# Fitting a minibinder to a SnoaL-like cyclase

A tryptophan lies on the β-sheet of this SnoaL-like polyketide cyclase from Geodermatophilaceae, offering its broad ring to a binding partner. Around it sit valines and another tryptophan, with charged residues farther out.

Target sequence: MSVEDNKRLVARAVGEVINGGDLGAVEGLFAPDIARTAREWVAPFRAAFPDVRMQTVALVGEGDSVVGHFRCSGTQTGPWMGRPATGRAFRDVREVYWFTVRGGRIVDWWGLEDNDDRRRQLRSGGAPA

Starting binder sequence: YFANLNPEEFIREHIILMVFLIKQIIKYLKEDPKESPKKKINFVKKALEIYKLFKKAYLKVKQ

The predicted pose of the binder on its target:
């Protein structure tokens, strides 16, 4: 598996699963033993922010690793982190995720999210993107 | 892969990423006093590996 193939796989996961909400695509993109965890990772976020847009700024890869820098935007129309829907938007919250790819499938990930920025915007009443 | 950015936007996004990583490291070290020293070190090491990977890739594309 080339690094470019791994980057393409991660880009598809972001586009199809996170942005497109196609949880059925998880089966072809994530390893079988992590697929439930991947749906449990994405589904609550999409329930809170159905219009989520996770925009890829950069994907870099080395060996089995792909690391992405993302800008995330959305409108809170459902509960999130135990807080009721606010109807407010956040824009361009920075996220970084490290994906491990093996056998043409994502097998693990780890991430950093600027949730202080996201919470601040959701309290301030930003407009939807 | 890098988004379709002009050179000025590309540099700006790289700086934003570096500042973000530094802020996350500082926040984690200050705001989670219950975490073991080993877990804190592993968090910082992973964040620094991300920093290195993006810096390396940035320098290759800038050429």

That tryptophan is target W98. The 63-residue binder lays its second helix across it, while the first helix runs past target H69, R94 and L112 and the N-terminal loop follows the strand containing target V57. Every structure and every effect on binding described here is predicted by computer, not measured. Each step mutates the current lead, the best binder design so far.

## 1. E49→F

Problem: Binder E49, in the second helix, rests against target W98. What happens with E49→F?

Solution: The variant comes out ahead in the prediction and becomes the current lead. F49 keeps target W98 and adds S65 and V67, while binder L53 shifts from W98 to V67. An aromatic ring probably suits this largely nonpolar patch better than a carboxylate.

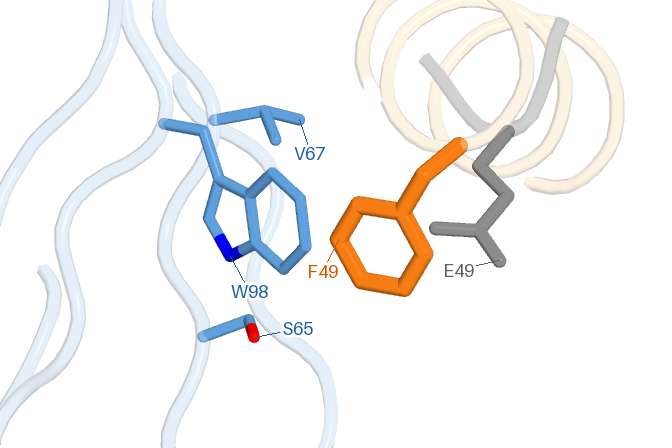
E49→F beside target S65, V67 and W98, with the old side chain gray, the new one orange and target residues blue. Here and below, any dashes link polar atoms that lie close in one sampled model; the text counts only contacts that most of the models share.

## 2. F54→V

Problem: Farther along that helix, F54 covers target A58, V60, V67, G68 and H69. How does F54→V fare?

Solution: The prediction is about level, so F54 stays. Valine only grazes target V67, while binder L17 gains target V96 and binder A47 gains target W110. Those gains may offset the missing ring.

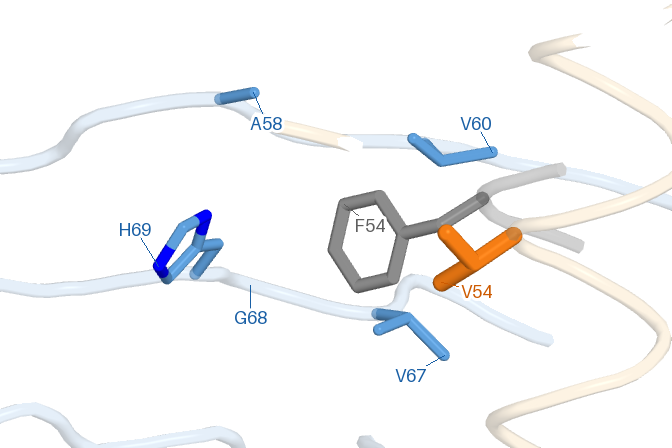
F54→V with target A58, V60, V67, G68 and H69.

## 3. L17→A and K52→R

Problem: In the first helix, L17 touches target H69; in the second, K52 has no steady partner. What follows from L17→A with K52→R?

Solution: The pair is predicted to bind better, and both mutations are kept. A17 still meets target H69, R52 has no lasting contact, and binder Y1 moves its backbone hydrogen bond from target L59 to T56. A smaller side chain may let the helix settle more comfortably, but neither mutation can be credited alone.

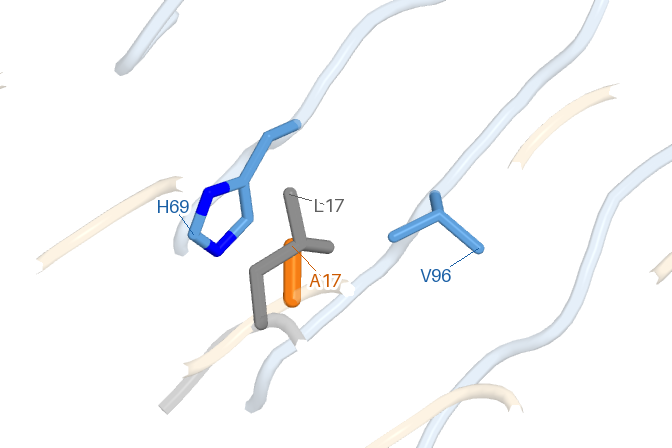
L17→A near target H69 and V96.

## 4. F2→E

Problem: In the binder's N-terminal loop, F2 touches target A11, T56 and L59. Does F2→E change anything?

Solution: Predicted binding hardly moves, and the current lead stands. E2 lies against target A58 and L59 and hydrogen-bonds to the L59 backbone, while binder Y1 takes over target A11. The loop seems to exchange one workable arrangement for another.

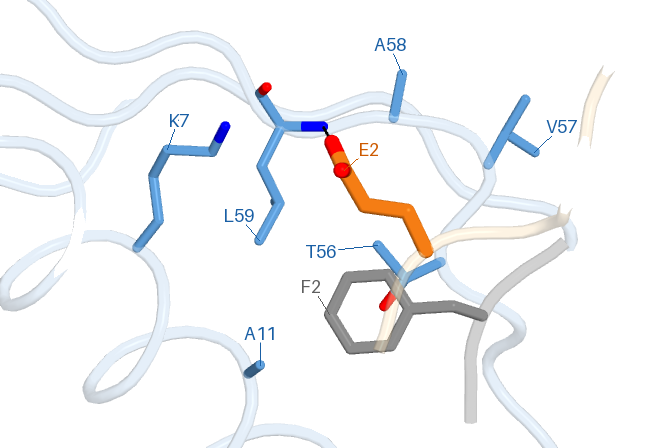
F2→E with target A11, T56, A58 and L59.

## 5. F54→W

Problem: Binder F54 now sits against target V60, V67, G68, H69 and V96. What does F54→W do here?

Solution: It comes out far behind in the prediction and is dropped. Tryptophan keeps these neighbours except V96, and binder Y1 and A3 lose their backbone hydrogen bonds to target T56. Since valine is tolerated, the likely limit is size: the larger ring may push the binder out of position.

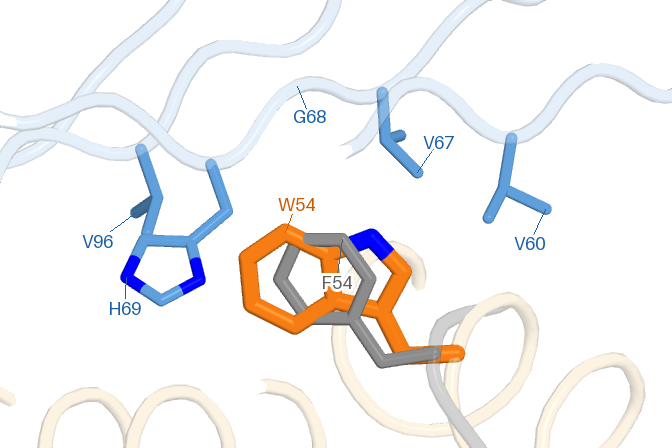
F54→W among target V60, V67, G68, H69 and V96.

## 6. Y1→Q and L53→N

Problem: Binder Y1 lies along target R53, M54 and Q55, hydrogen-bonding to R53 and the T56 backbone. Binder L53, in the second helix, touches target E62 and V67. How do Y1→Q and L53→N fare together?

Solution: The prediction is roughly a tie, and neither is kept. Q1 retains only the backbone bond, while N53 touches target V67 and hydrogen-bonds to E62. That new bond may compensate for the lost tyrosine contacts.

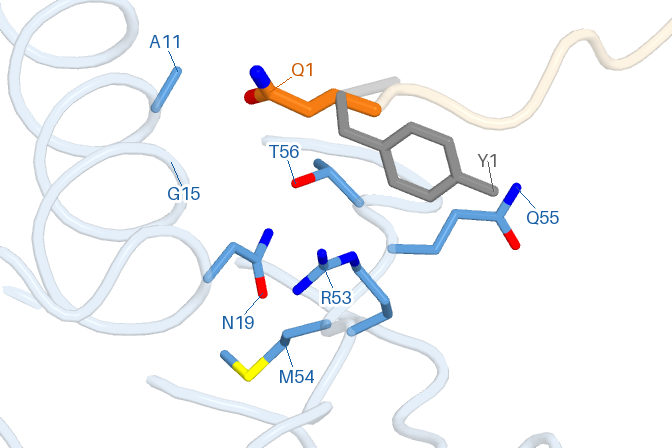
Y1→Q near target R53, M54, Q55 and T56.

## 7. L5→V and F49→V

Problem: Binder loop residue L5 touches target V57, and binder F49 spans target S65, V67 and W98. What comes of L5→V with F49→V?

Solution: This variant is predicted to bind worse and is set aside. V5 has no steady contact, V49 reaches only target W98, and binder Y1 loses its backbone bond to target T56. Valine is plausibly too short, though either position could be responsible.

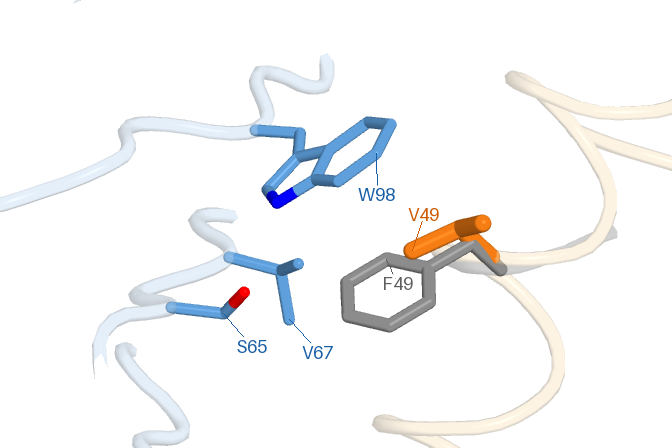
F49→V beside target S65, V67 and W98.

## 8. F10→R

Problem: In the binder's first helix, F10 just brushes target A58. Where does F10→R land?

Solution: It lands ahead in the prediction, and R10 joins the current lead. Arginine makes no steady target contact, so the contacts do not explain the gain. A charged side chain may simply suit a position that buries little against the target.

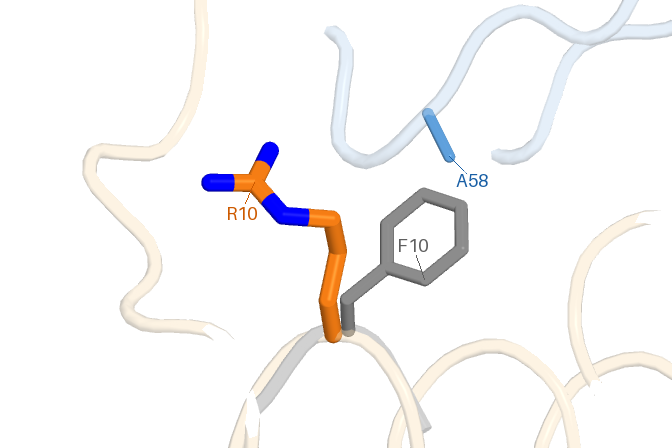
F10→R near target A58.

## 9. F49→K

Problem: Binder F49 still covers target S65, V67 and W98. What is the effect of F49→K?

Solution: The variant falls behind in the prediction, so F49 remains. Lysine touches only target W98, just as glutamate and valine do here. This single mutation strengthens the inference that phenylalanine helps by bridging across to target S65 and V67.

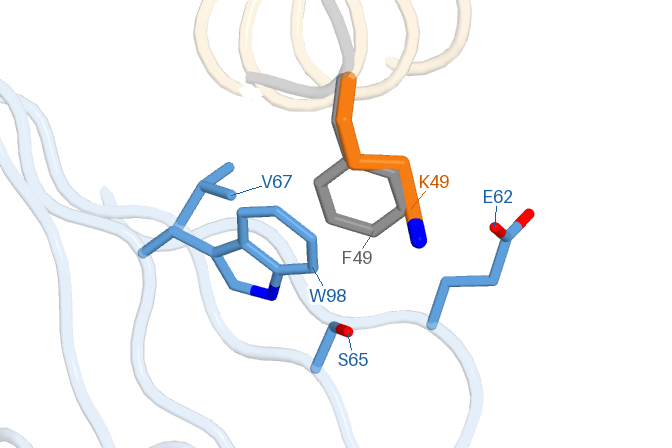
F49→K with target E62, S65, V67 and W98.

## 10. F2→E and A47→V

Problem: Binder F2 contacts target A11, T56 and L59, while A47, in the binder's second helix, meets target W110. What do F2→E and A47→V do jointly?

Solution: They leave predicted binding much as it is and are not carried forward. E2 again bonds to the backbone of target L59, and binder Y1 trades its bond to target T56 for one to E4. V47 still meets only target W110, so its extra bulk seems to add little.

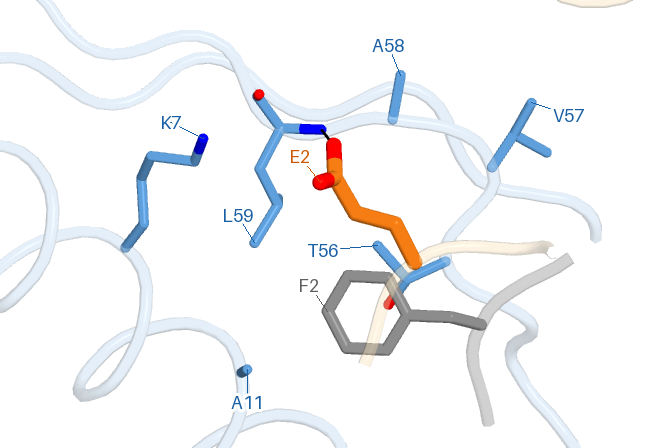
F2→E near target K7, A11, A58 and L59.

## 11. F2→E and D32→N

Problem: Binder F2 has those same neighbours, and binder loop residue D32 has no steady target contact. How does F2→E fare with D32→N?

Solution: Better binding is predicted, and both mutations enter the current lead. E2 bonds to the backbone of target L59, and binder Y1 settles against target K7, R8 and A11. N32 finds no steady partner. The earlier ties with F2→E suggest that removing the charge at position 32 contributes, but D32→N is not tested alone and the contacts leave the cause open.

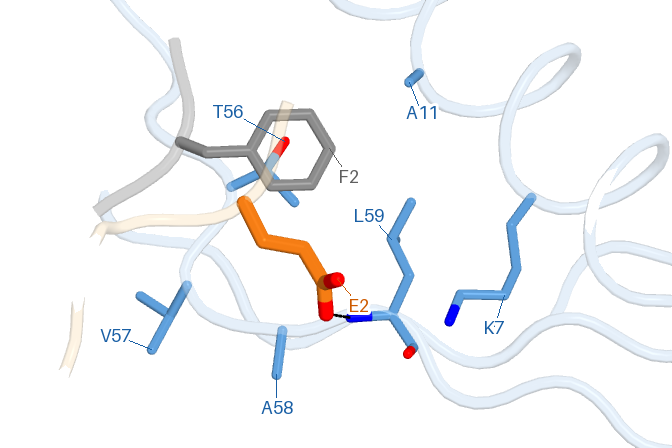
F2→E alongside target K7, A11 and T56 through L59.

## 12. L53→F

Problem: Binder L53 lies against target V60, E62 and V67. What does L53→F bring?

Solution: The two designs finish about even in the prediction, and leucine stays. The ring adds target G61 and S65, but binder F49 loses target V67 and binder A47 loses target W110. Neighbouring side chains may be competing for the same surface.

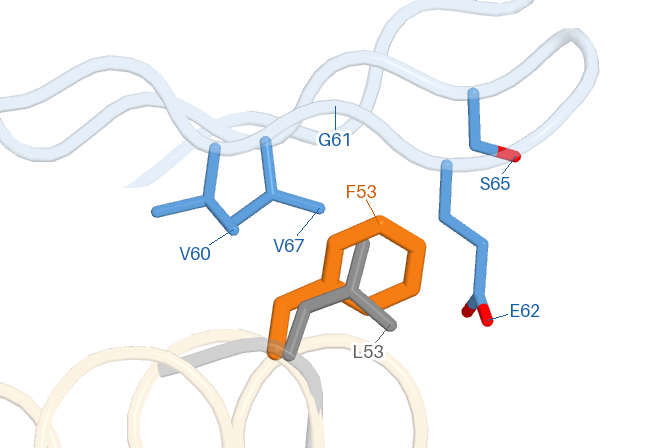
L53→F with target V60, G61, E62, S65 and V67.

## 13. A3→V

Problem: Binder A3 shares a backbone hydrogen bond with target T56. Does A3→V matter?

Solution: The prediction shows little difference, so alanine remains. Valine preserves the bond and touches target Q55 and V57, while binder E13 loses a backbone hydrogen bond with target H69. Gains and losses plausibly cancel.

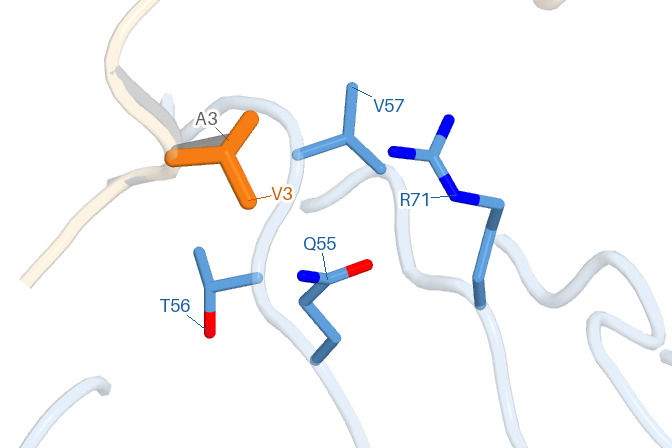
A3→V beside target Q55, T56, V57 and R71.

## 14. K46→R

Problem: In the second helix, binder K46 lies across target W98 and W110. What about K46→R?

Solution: It is predicted to bind about equally well, and the current lead is unchanged. Arginine touches the same tryptophans. Both side chains offer aromatic rings a long stem and a positive charge, which probably makes them interchangeable here.

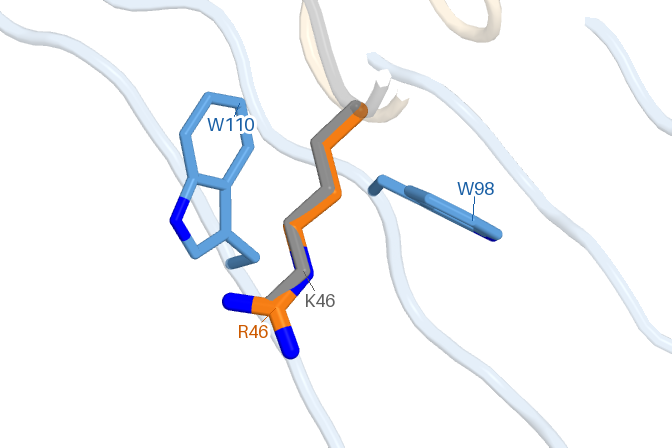
K46→R against target W98 and W110.

## 15. A3→F and I50→K

Problem: Binder A3 bonds to the backbone of target T56, and I50, in the binder's second helix, nestles among target V67, V96, W98 and W110. What results from A3→F with I50→K?

Solution: The pair is predicted to bind far worse and is discarded. F3 makes the same contacts as the tolerated valine. K50 keeps isoleucine's neighbours and hydrogen-bonds to the backbones of target V96 and W110. Those bonds probably cannot repay the cost of burying a charge, although A3→F may share the blame.

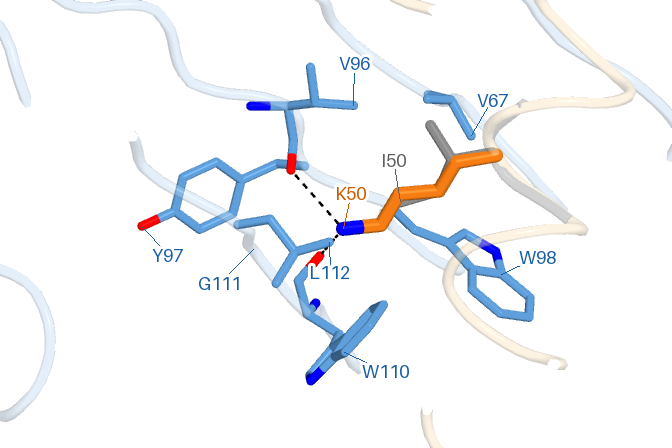
I50→K among target V67, V96, W98 and W110.

## 16. Y1→T and F20→L

Problem: Binder Y1 hydrogen-bonds to target E4 and touches K7, R8, A11 and L59. In the first helix, binder F20 covers target R94, V96 and L112 through D114. Where do Y1→T and F20→L leave the design?

Solution: They leave it about level in the prediction, and neither is adopted. T1 only skims target A11 and T56, while L20 gives up target L112 and E113 but adds E95. New contacts, from binder I16 to target H69 and binder K27 to target D116, may make up the difference.

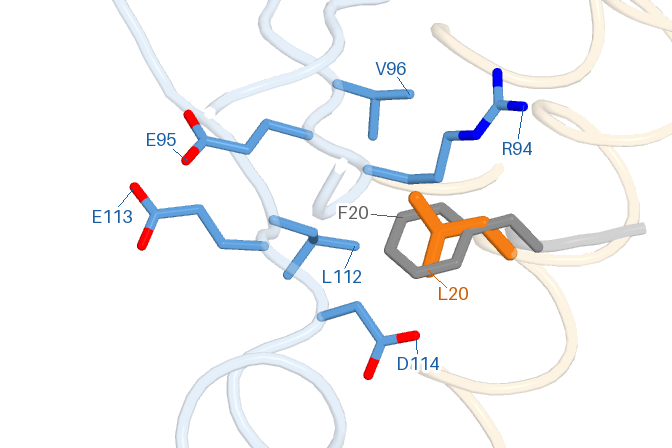
F20→L with target R94, E95, V96, L112, E113 and D114.

## What this target wants

The best design is the one from step 11, carrying F2→E, F10→R, L17→A, D32→N, E49→F and K52→R. It is predicted to bind far better than the start, with a confidently modelled interface.

Final binder sequence: YEANLNPEERIREHIIAMVFLIKQIIKYLKENPKESPKKKINFVKKALFIYRLFKKAYLKVKQ

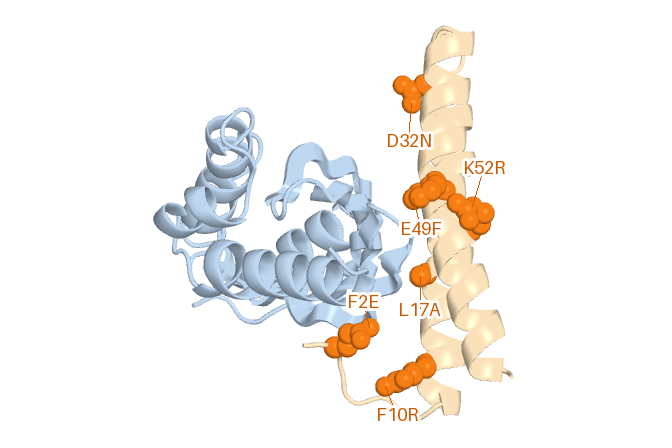
The final complex, with the target pale blue, the binder pale orange and side chains that differ from the start as orange spheres.

The predictions favor a nonpolar face on the binder's second helix, laid over target V67, V96, W98 and W110. Phenylalanine at binder position 49 has the clearest support, with I50 filling the patch beside it. Binder position 46 accepts lysine or arginine against the tryptophans, and position 54 accepts phenylalanine or valine.

Around that core, the favored design places a small A17 against target H69 and a hydrophobic F20 over target V96. Its modelled salt bridges join binder E13 to target R71, binder K27 to target D116, and binder R52 and K56 to target E62, though none is tested alone. The N-terminal loop tolerates varied side chains while hydrogen-bonding to the target backbone, and binder position 10 does better with arginine than phenylalanine.

The predictions disfavor tryptophan at binder position 54, side chains at 49 that reach only target W98, and probably a buried charge at 50.